# A nanobody against the exosporium leader peptide, one mutation at a time

The target was a protein annotated as exosporium leader peptide, and the sequence used may represent a single domain of it. The binder was a nanobody (VHH), which met a site made of strands and neighboring loops.

Target sequence: MGVFLDMRTSENSGSVGAPGLPLSESPEPFGVIGLQTQGVINPIITFNGTVGVTGELGDTFVVEIVRGFVYDPFFIIYRAEGTVGQNGGAEFHSFTAQDLTAPPALENVYTSFISGVSTAVRTGPEMFYGIAATN

Starting nanobody: QVQLVESGGGMVQPGGSLRLSCAASGFTPGIVFESWVRRAPGKGPEWVSTIVVSNGFASYADSVKGRFTISRDNAKNTLYLQMNSLKPEDTALYYCARSQRFGSGLGFEHWGQGTQVTVSS

The predicted pose of the binder on its target:
């Protein structure tokens, strides 16, 4: 039976229209959370989020969650590649992810990143949250 | 246009406390990082602390953990640094800075003018 430890949220936009930034081939952060995991061994950590992208048919983008504050490929715990399915249409990528191998710590930090082709734009919504629990 | 104005610096004895303020104006889209960076005499810039404006997540350099606290009053659009247990090595010009990114470098897009903190007996 799971016991709640903490929940943290990170929101840039709740609707279409923001942030309005073009994608970059370099990963750009869109959310940071610090879950208060209290030194628990083998915490159960889950994530949800949404990114909104508008681009040209076939444009690619990548969503990653990194364990830590800065981008480091060694600490990627989630990576998904999407493609734009129609020209000019707003698309939403909602994701569920988990980290079941996090080390014990008072705080487990996660940062979400997005990258992709510069013809695509981050049109929103854009948000990221996590929940930590223990058995 | 983003403007950042620091205040609250001064002279203090070792073991003392100061609170720095940074009045911010202007809009930045997306995730927003606001940071304190210091430059001691004869040294390059040193990152001190960063806060994420939207949700208050904070991170600190090892040299200041447990002694300094970053915070932000979003209603007043003002960033703070509470500095306790000050040491002579904390003597520096303290800047606030803003960016949409936080990475391995100190490449912030906007900087204030700095406020001097001097810790001496």
């Amino acid at each position: 039976m799971g016991v709640f430890l903490d929940m943290r949220t990170s929101e840039n936009s709740g609707s279409v229209g923001a942030p309005g930034l073009p994608l970059s081939e370099s990963p750009e952060p869109f959310g940071v959370i610090g879950l208060q995991t209290q030194g628990v061994i083998n915490p159960i950590i889950t994530f949800n989020g949404t990114v909104g992208v508008t681009g040209e048919l076939g444009d690619t983008f990548v969503v990653e969650i990194v364990r830590g504050f800065v981008y480091d490929p060694f600490f990627i715990i989630y990576r998904a590649e999407g493609t734009v399915g129609q020209n000019g249409g707003a698309e939403f990528h909602s994701f569920t992810a988990q980290d079941l191998t996090a080390p014990p710590a008072l705080e487990n930090v996660y940062t979400s990143f997005i990258s992709g082709v510069s013809t695509a734009v981050r049109t929103g919504p854009e948000m990221f949250y996590g929940i930590a629990a223990t058995n | 246009q983003v403007q950042l104005v620091e205040s609250g610096g001064g002279m203090v004895q070792p073991g003392g406390s100061l609170r720095l303020s940074c009045a911010a104006s202007g809009f930045t889209p997306g995730i927003v990082f606001e940071s304190w960076v210091r430059r001691a005499p004869g040294k390059g810039p040193e990152w001190v602390s960063t806060i994420v404006v939207s949700n208050g997540f904070a991170s600190y350099a090892d040299s200041v953990k447990g002694r300094f606290t970053i915070s932000r009053d979003n209603a007043k659009n003002t960033l703070y640094l509470q500095m306790n247990s000050l040491k002579p090595e904390d003597t520096a010009l303290y800047y606030c800075a803003r960016s949409q990114r936080f990475g391995s470098g100190l490449g912030f897009e906007h900087w204030g003018q700095g406020t001097q903190v001097t810790v001496s007996s």

Residues are numbered sequentially along each chain, without an antibody numbering scheme. The site centered on the target strand from E28 to G34, largely nonpolar after its opening glutamate. Other strands supplied T9 to N12, E107 and V109, while loops supplied P19, L21, F69 and V70.

In the starting complex, the nanobody's CDR1 loop lay against the central strand and target L21 and F69. CDR2 covered the area around target V32 and F69, and CDR3 reached target E28, F69 and V70. Every structure and outcome here was predicted by computation, and none was measured in an experiment. Each design carried one mutation and was compared with the working design, the best one up to that point.

## CDR3 and CDR1 around the central strand

The first design carried R101Y in CDR3, where the arginine had formed a salt bridge with target E28. It ranked far lower than the starting nanobody, and the complex could not be modelled with confidence. Tyrosine has no positive charge to offer a glutamate, so losing the charge pair was the likely cause.

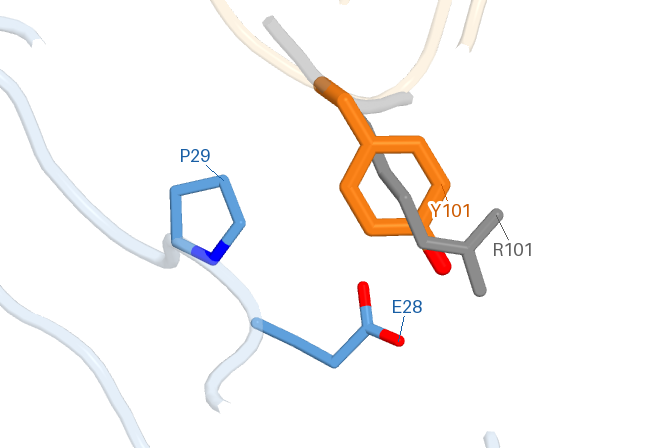
R101Y laid onto the earlier design's pose near target E28 and P29, with the old side chain gray, the new one orange and target residues blue. In every panel, a dashed line is a polar contact in that particular model; some don't hold up in repeat predictions, and the text doesn't count them.

G30S added a small polar side chain in CDR1, where the glycine had only grazed target N12 and P19. The predicted loss was large, and no reliable binding arrangement emerged. Such light contacts did little to explain this, but the loop may have needed a backbone shape that glycine adopts more easily than other residues.

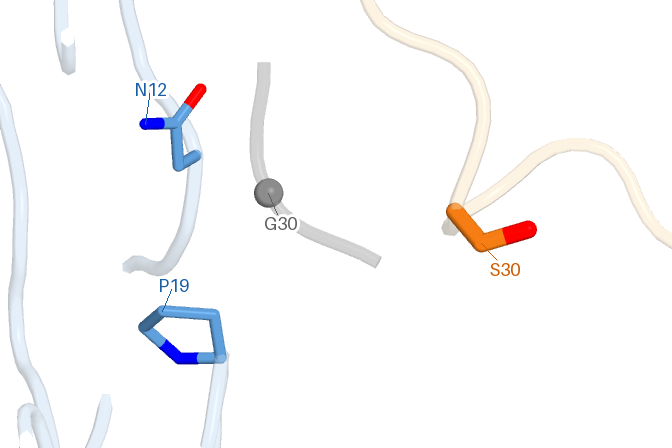
G30S laid onto the earlier design's pose, with target N12 and P19.

Back in CDR3, F102G removed a ring that had rested against target F69 and V70. This was predicted to weaken binding greatly, and the nanobody's placement became uncertain. Glycine probably left that hydrophobic patch uncovered and may also have loosened the loop.

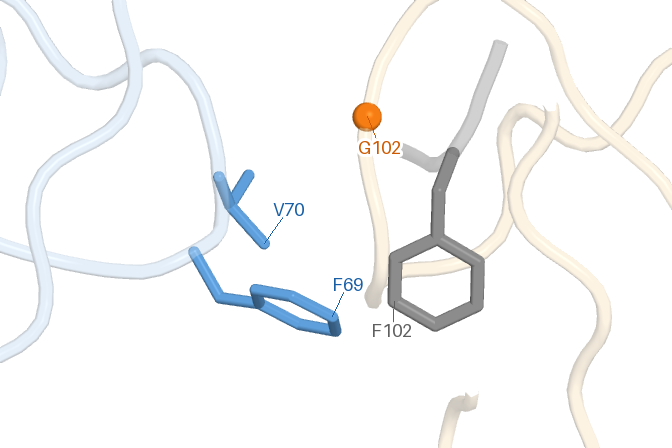
F102G beside target F69 and V70.

Q100R lengthened a CDR3 side chain that had only brushed target L21 and P29. The design ranked higher and became the working design. The arginine packed against target L21, which suggested that reach mattered here. Although charged at its tip, arginine has a long hydrocarbon stem that can lie against a leucine.

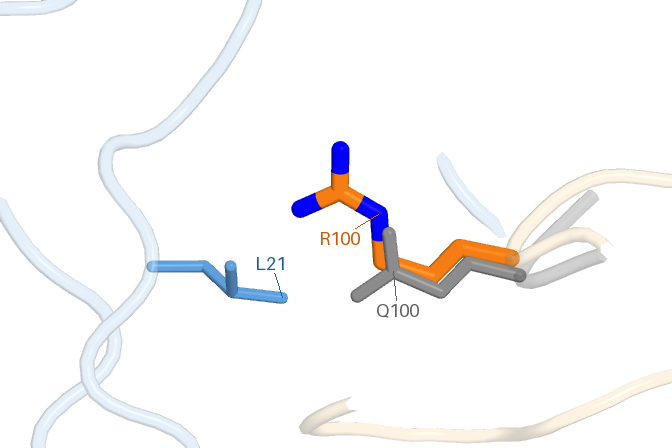
Q100R beside target L21.

## The CDR2 face

With R100 in place, A58T changed a CDR2 residue that had no lasting contact with the target. Predicted binding was essentially unchanged, and the mutation was not kept. The threonine also stayed out of the interface, which probably explained the tolerance. Neighboring binder F57 picked up packing against target I33, without evident benefit.

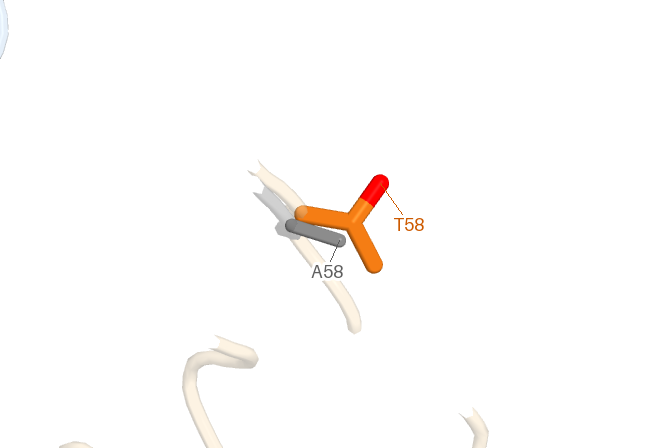
A58T, with no target residue near enough to be drawn.

T50Y put a large aromatic side chain where a CDR2 threonine had packed against target F69. The result was a large predicted loss, with no dependable model of the complex. Aromatic rings often pair well, but the threonine already reached F69, and there may have been no room for tyrosine.

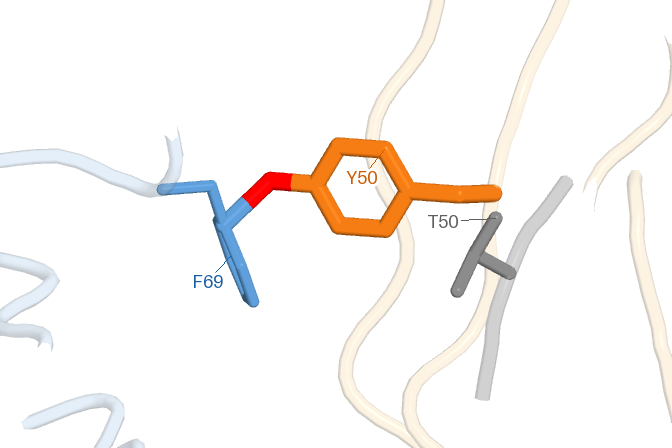
T50Y beside target F69.

## CDR3 and CDR1 against the target's loops

R100T exchanged the CDR3 arginine lying on target L21 for a short, branched residue. The design ranked far lower. The threonine merely grazed target P29. Elsewhere, binder F33 lost its packing on target P29 and F69, and binder T50 lost target F69, although binder F57 gained target E107. The shorter side chain apparently could not reach L21, and the wider changes suggested a shift in how the nanobody sat.

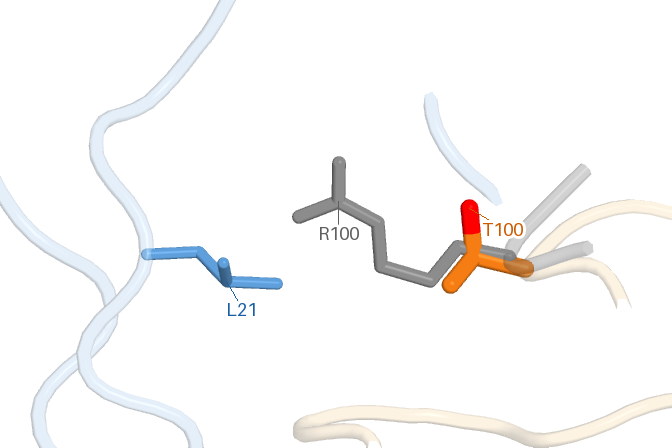
R100T beside target L21.

F102G was then made in the design carrying R100, again removing the ring that covered target F69 and V70. As before, it was predicted to weaken binding severely, and the complex could not be placed with confidence. The arginine's packing evidently did not make up for the missing phenylalanine.

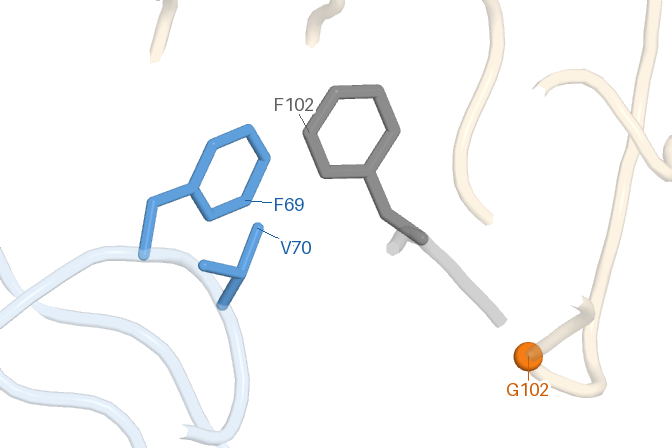
F102G laid onto the earlier design's pose, with target F69 and V70.

G30Q placed a longer polar side chain at the CDR1 glycine that lightly touched target N12 and P19. A large predicted loss followed, and the binding geometry was uncertain. Since both serine and glutamine fared poorly, the position seemed to need either glycine's backbone freedom or its lack of bulk.

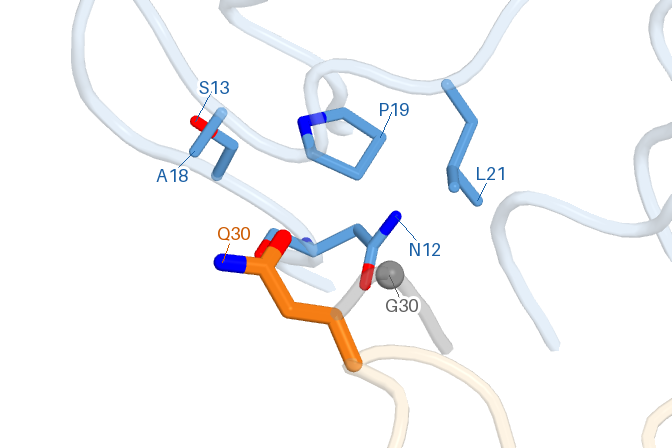
G30Q among target N12, S13, A18, P19 and L21.

Next door, P29L replaced the binder proline that sat against target P19 and L21. This design ranked far below the working design and gave no trustworthy pose. Leucine is also nonpolar, so hydrophobicity alone seemed insufficient. Proline's compact ring restrains the backbone and, together with binder G30, may have set the turn of CDR1.

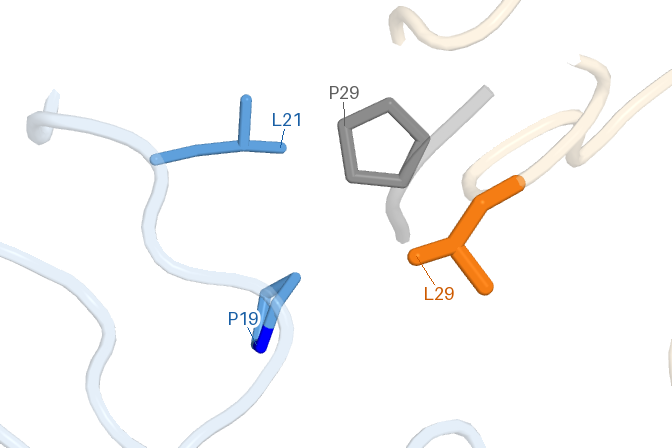
Binder P29L laid onto the earlier design's pose, with target P19 and L21.

## The flank of CDR3 and the strand contacts

G107D introduced a negative charge at a CDR3 position with no persistent target contact. It was predicted to strengthen binding and joined Q100R in the working design. The aspartate made no steady contact either, so the contacts did not explain the gain. An effect on the loop's shape or flexibility was one possibility.

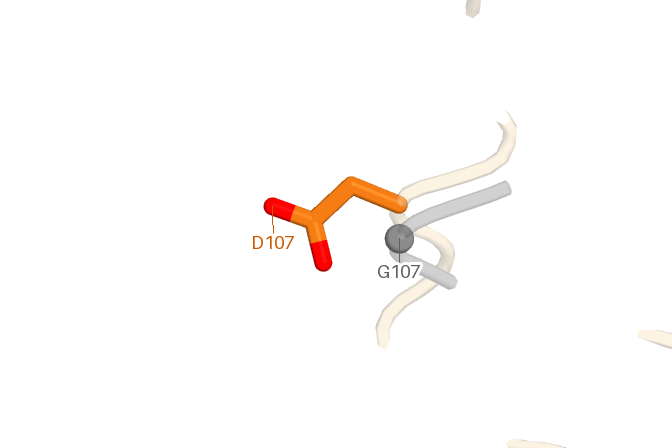
G107D, with no target residue near enough to be drawn.

In CDR2, F57R replaced a ring that had packed across target V32, G34, F69 and V109. The design fell far down the ranking, and its bound position could not be established. Arginine probably fitted this broad nonpolar surface less well than a flat aromatic ring, and burying its charge there would have been costly.

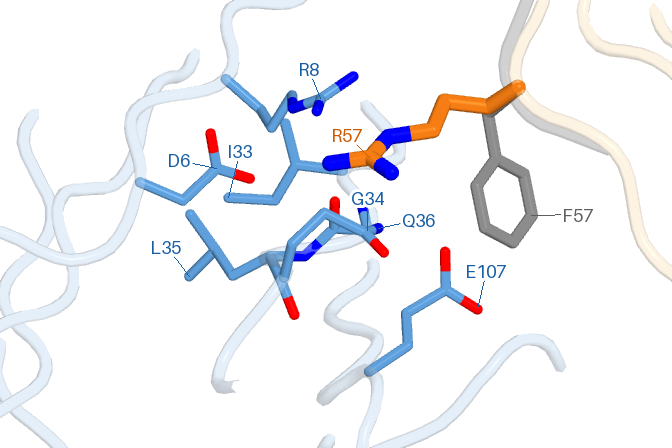
F57R laid onto the earlier design's pose, with target D6, R8, I33, G34, L35, Q36 and E107.

R101L changed the CDR3 arginine that, in this working design, both paired with target E28 and leaned on target P29. The predicted loss was large. Leucine packed against E28 but could not form a salt bridge. As with tyrosine earlier, the missing positive charge was the most plausible explanation.

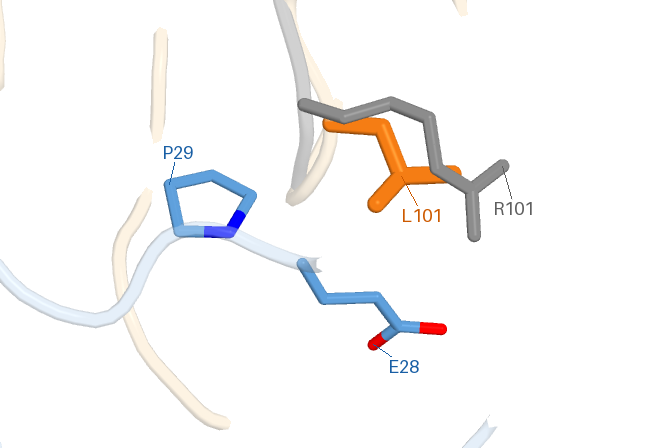
R101L beside target E28 and P29.

## CDR3 across the site

S104Y enlarged a CDR3 serine that had made no consistent contact with the target. It brought a predicted gain and was carried forward with Q100R and G107D. The tyrosine packed against target V70, and binder F57 gained packing on target I33. The larger ring probably spanned a gap that serine could not, extending the coverage already provided by binder F102.

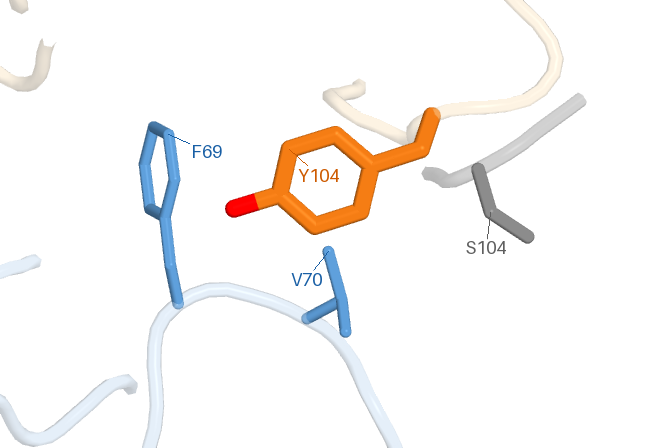
S104Y beside target F69 and V70.

R100G removed the CDR3 side chain that rested on target L21. The design ranked far lower, with no convincing model of the bound state. Glutamine, threonine and glycine had now all ranked below arginine, consistent with a need for enough length to reach L21, though a role for the charge could not be excluded.

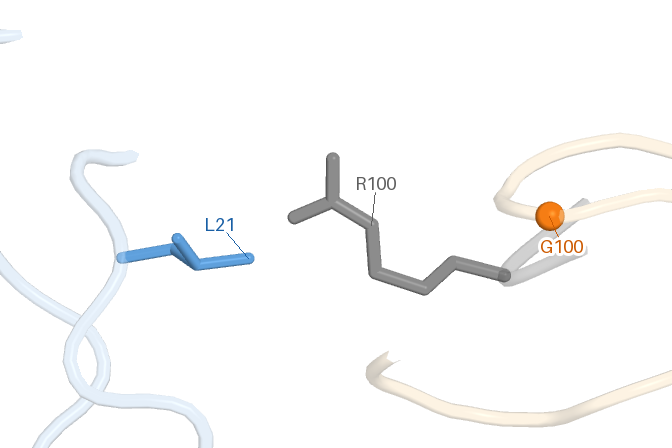
R100G beside target L21.

R101L was repeated with Y104 present, again replacing the arginine that bridged to target E28 and packed on target P29. It was predicted to weaken binding sharply and was not kept. This time leucine retained the packing on target P29, and binder I31 gained contact with target V32. Nonpolar contact apparently could not stand in for the salt bridge.

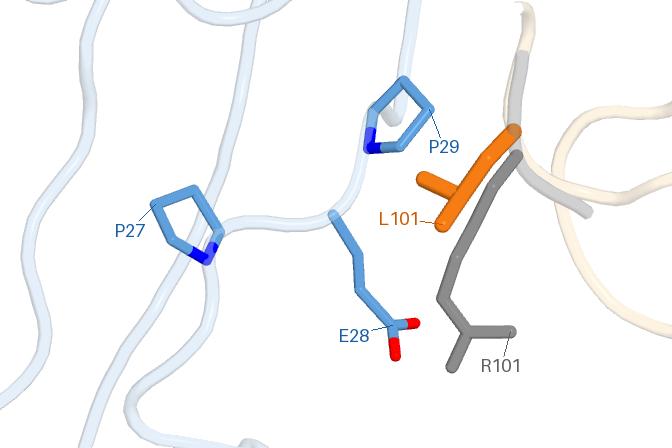
R101L beside target P27, E28 and P29.

## The whole interface

The best design overall was Q100R/S104Y/G107D, which ranked far higher than the starting nanobody. All of its mutations lay in CDR3, and each gave a predicted gain at the step where it was added.

Final nanobody: QVQLVESGGGMVQPGGSLRLSCAASGFTPGIVFESWVRRAPGKGPEWVSTIVVSNGFASYADSVKGRFTISRDNAKNTLYLQMNSLKPEDTALYYCARSRRFGYGLDFEHWGQGTQVTVSS

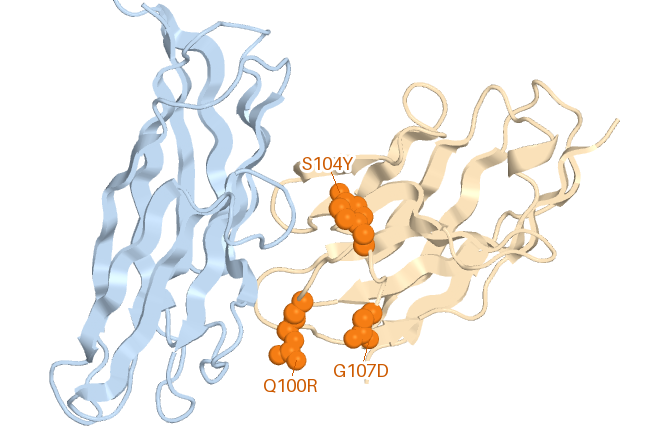
The whole final complex, with the target pale blue, the binder pale orange and the side chains that differ from the start as orange spheres.

The predictions favored a binder that covered the target's nonpolar surfaces while pairing a positive charge with target E28. Binder R101 supplied that charge. Aromatic rings suited binder position 57, over target V32, I33, G34, F69 and V109, and positions 102 and 104, at the target's F69 and V70 loop. A long arginine suited position 100 beside target L21, and aspartate was preferred to glycine at position 107 for reasons the contacts did not reveal.

Elsewhere, the predictions favored keeping binder P29 and G30 in CDR1 and the compact T50 against target F69. Binder I31, F33, V52 and S59 added packing, and binder N55 hydrogen-bonded to the backbone of target T9 and V32, but these positions were never varied, so their preferences remained untested.

By these predictions, the binder changes to avoid were removing the charge at 101, shortening the side chain at 100, stripping the ring from 102 and trading the ring at 57 for a charged residue. Adding a bulky ring at 50 or altering the proline and glycine of CDR1 was also strongly disfavored, even though that glycine scarcely met the target.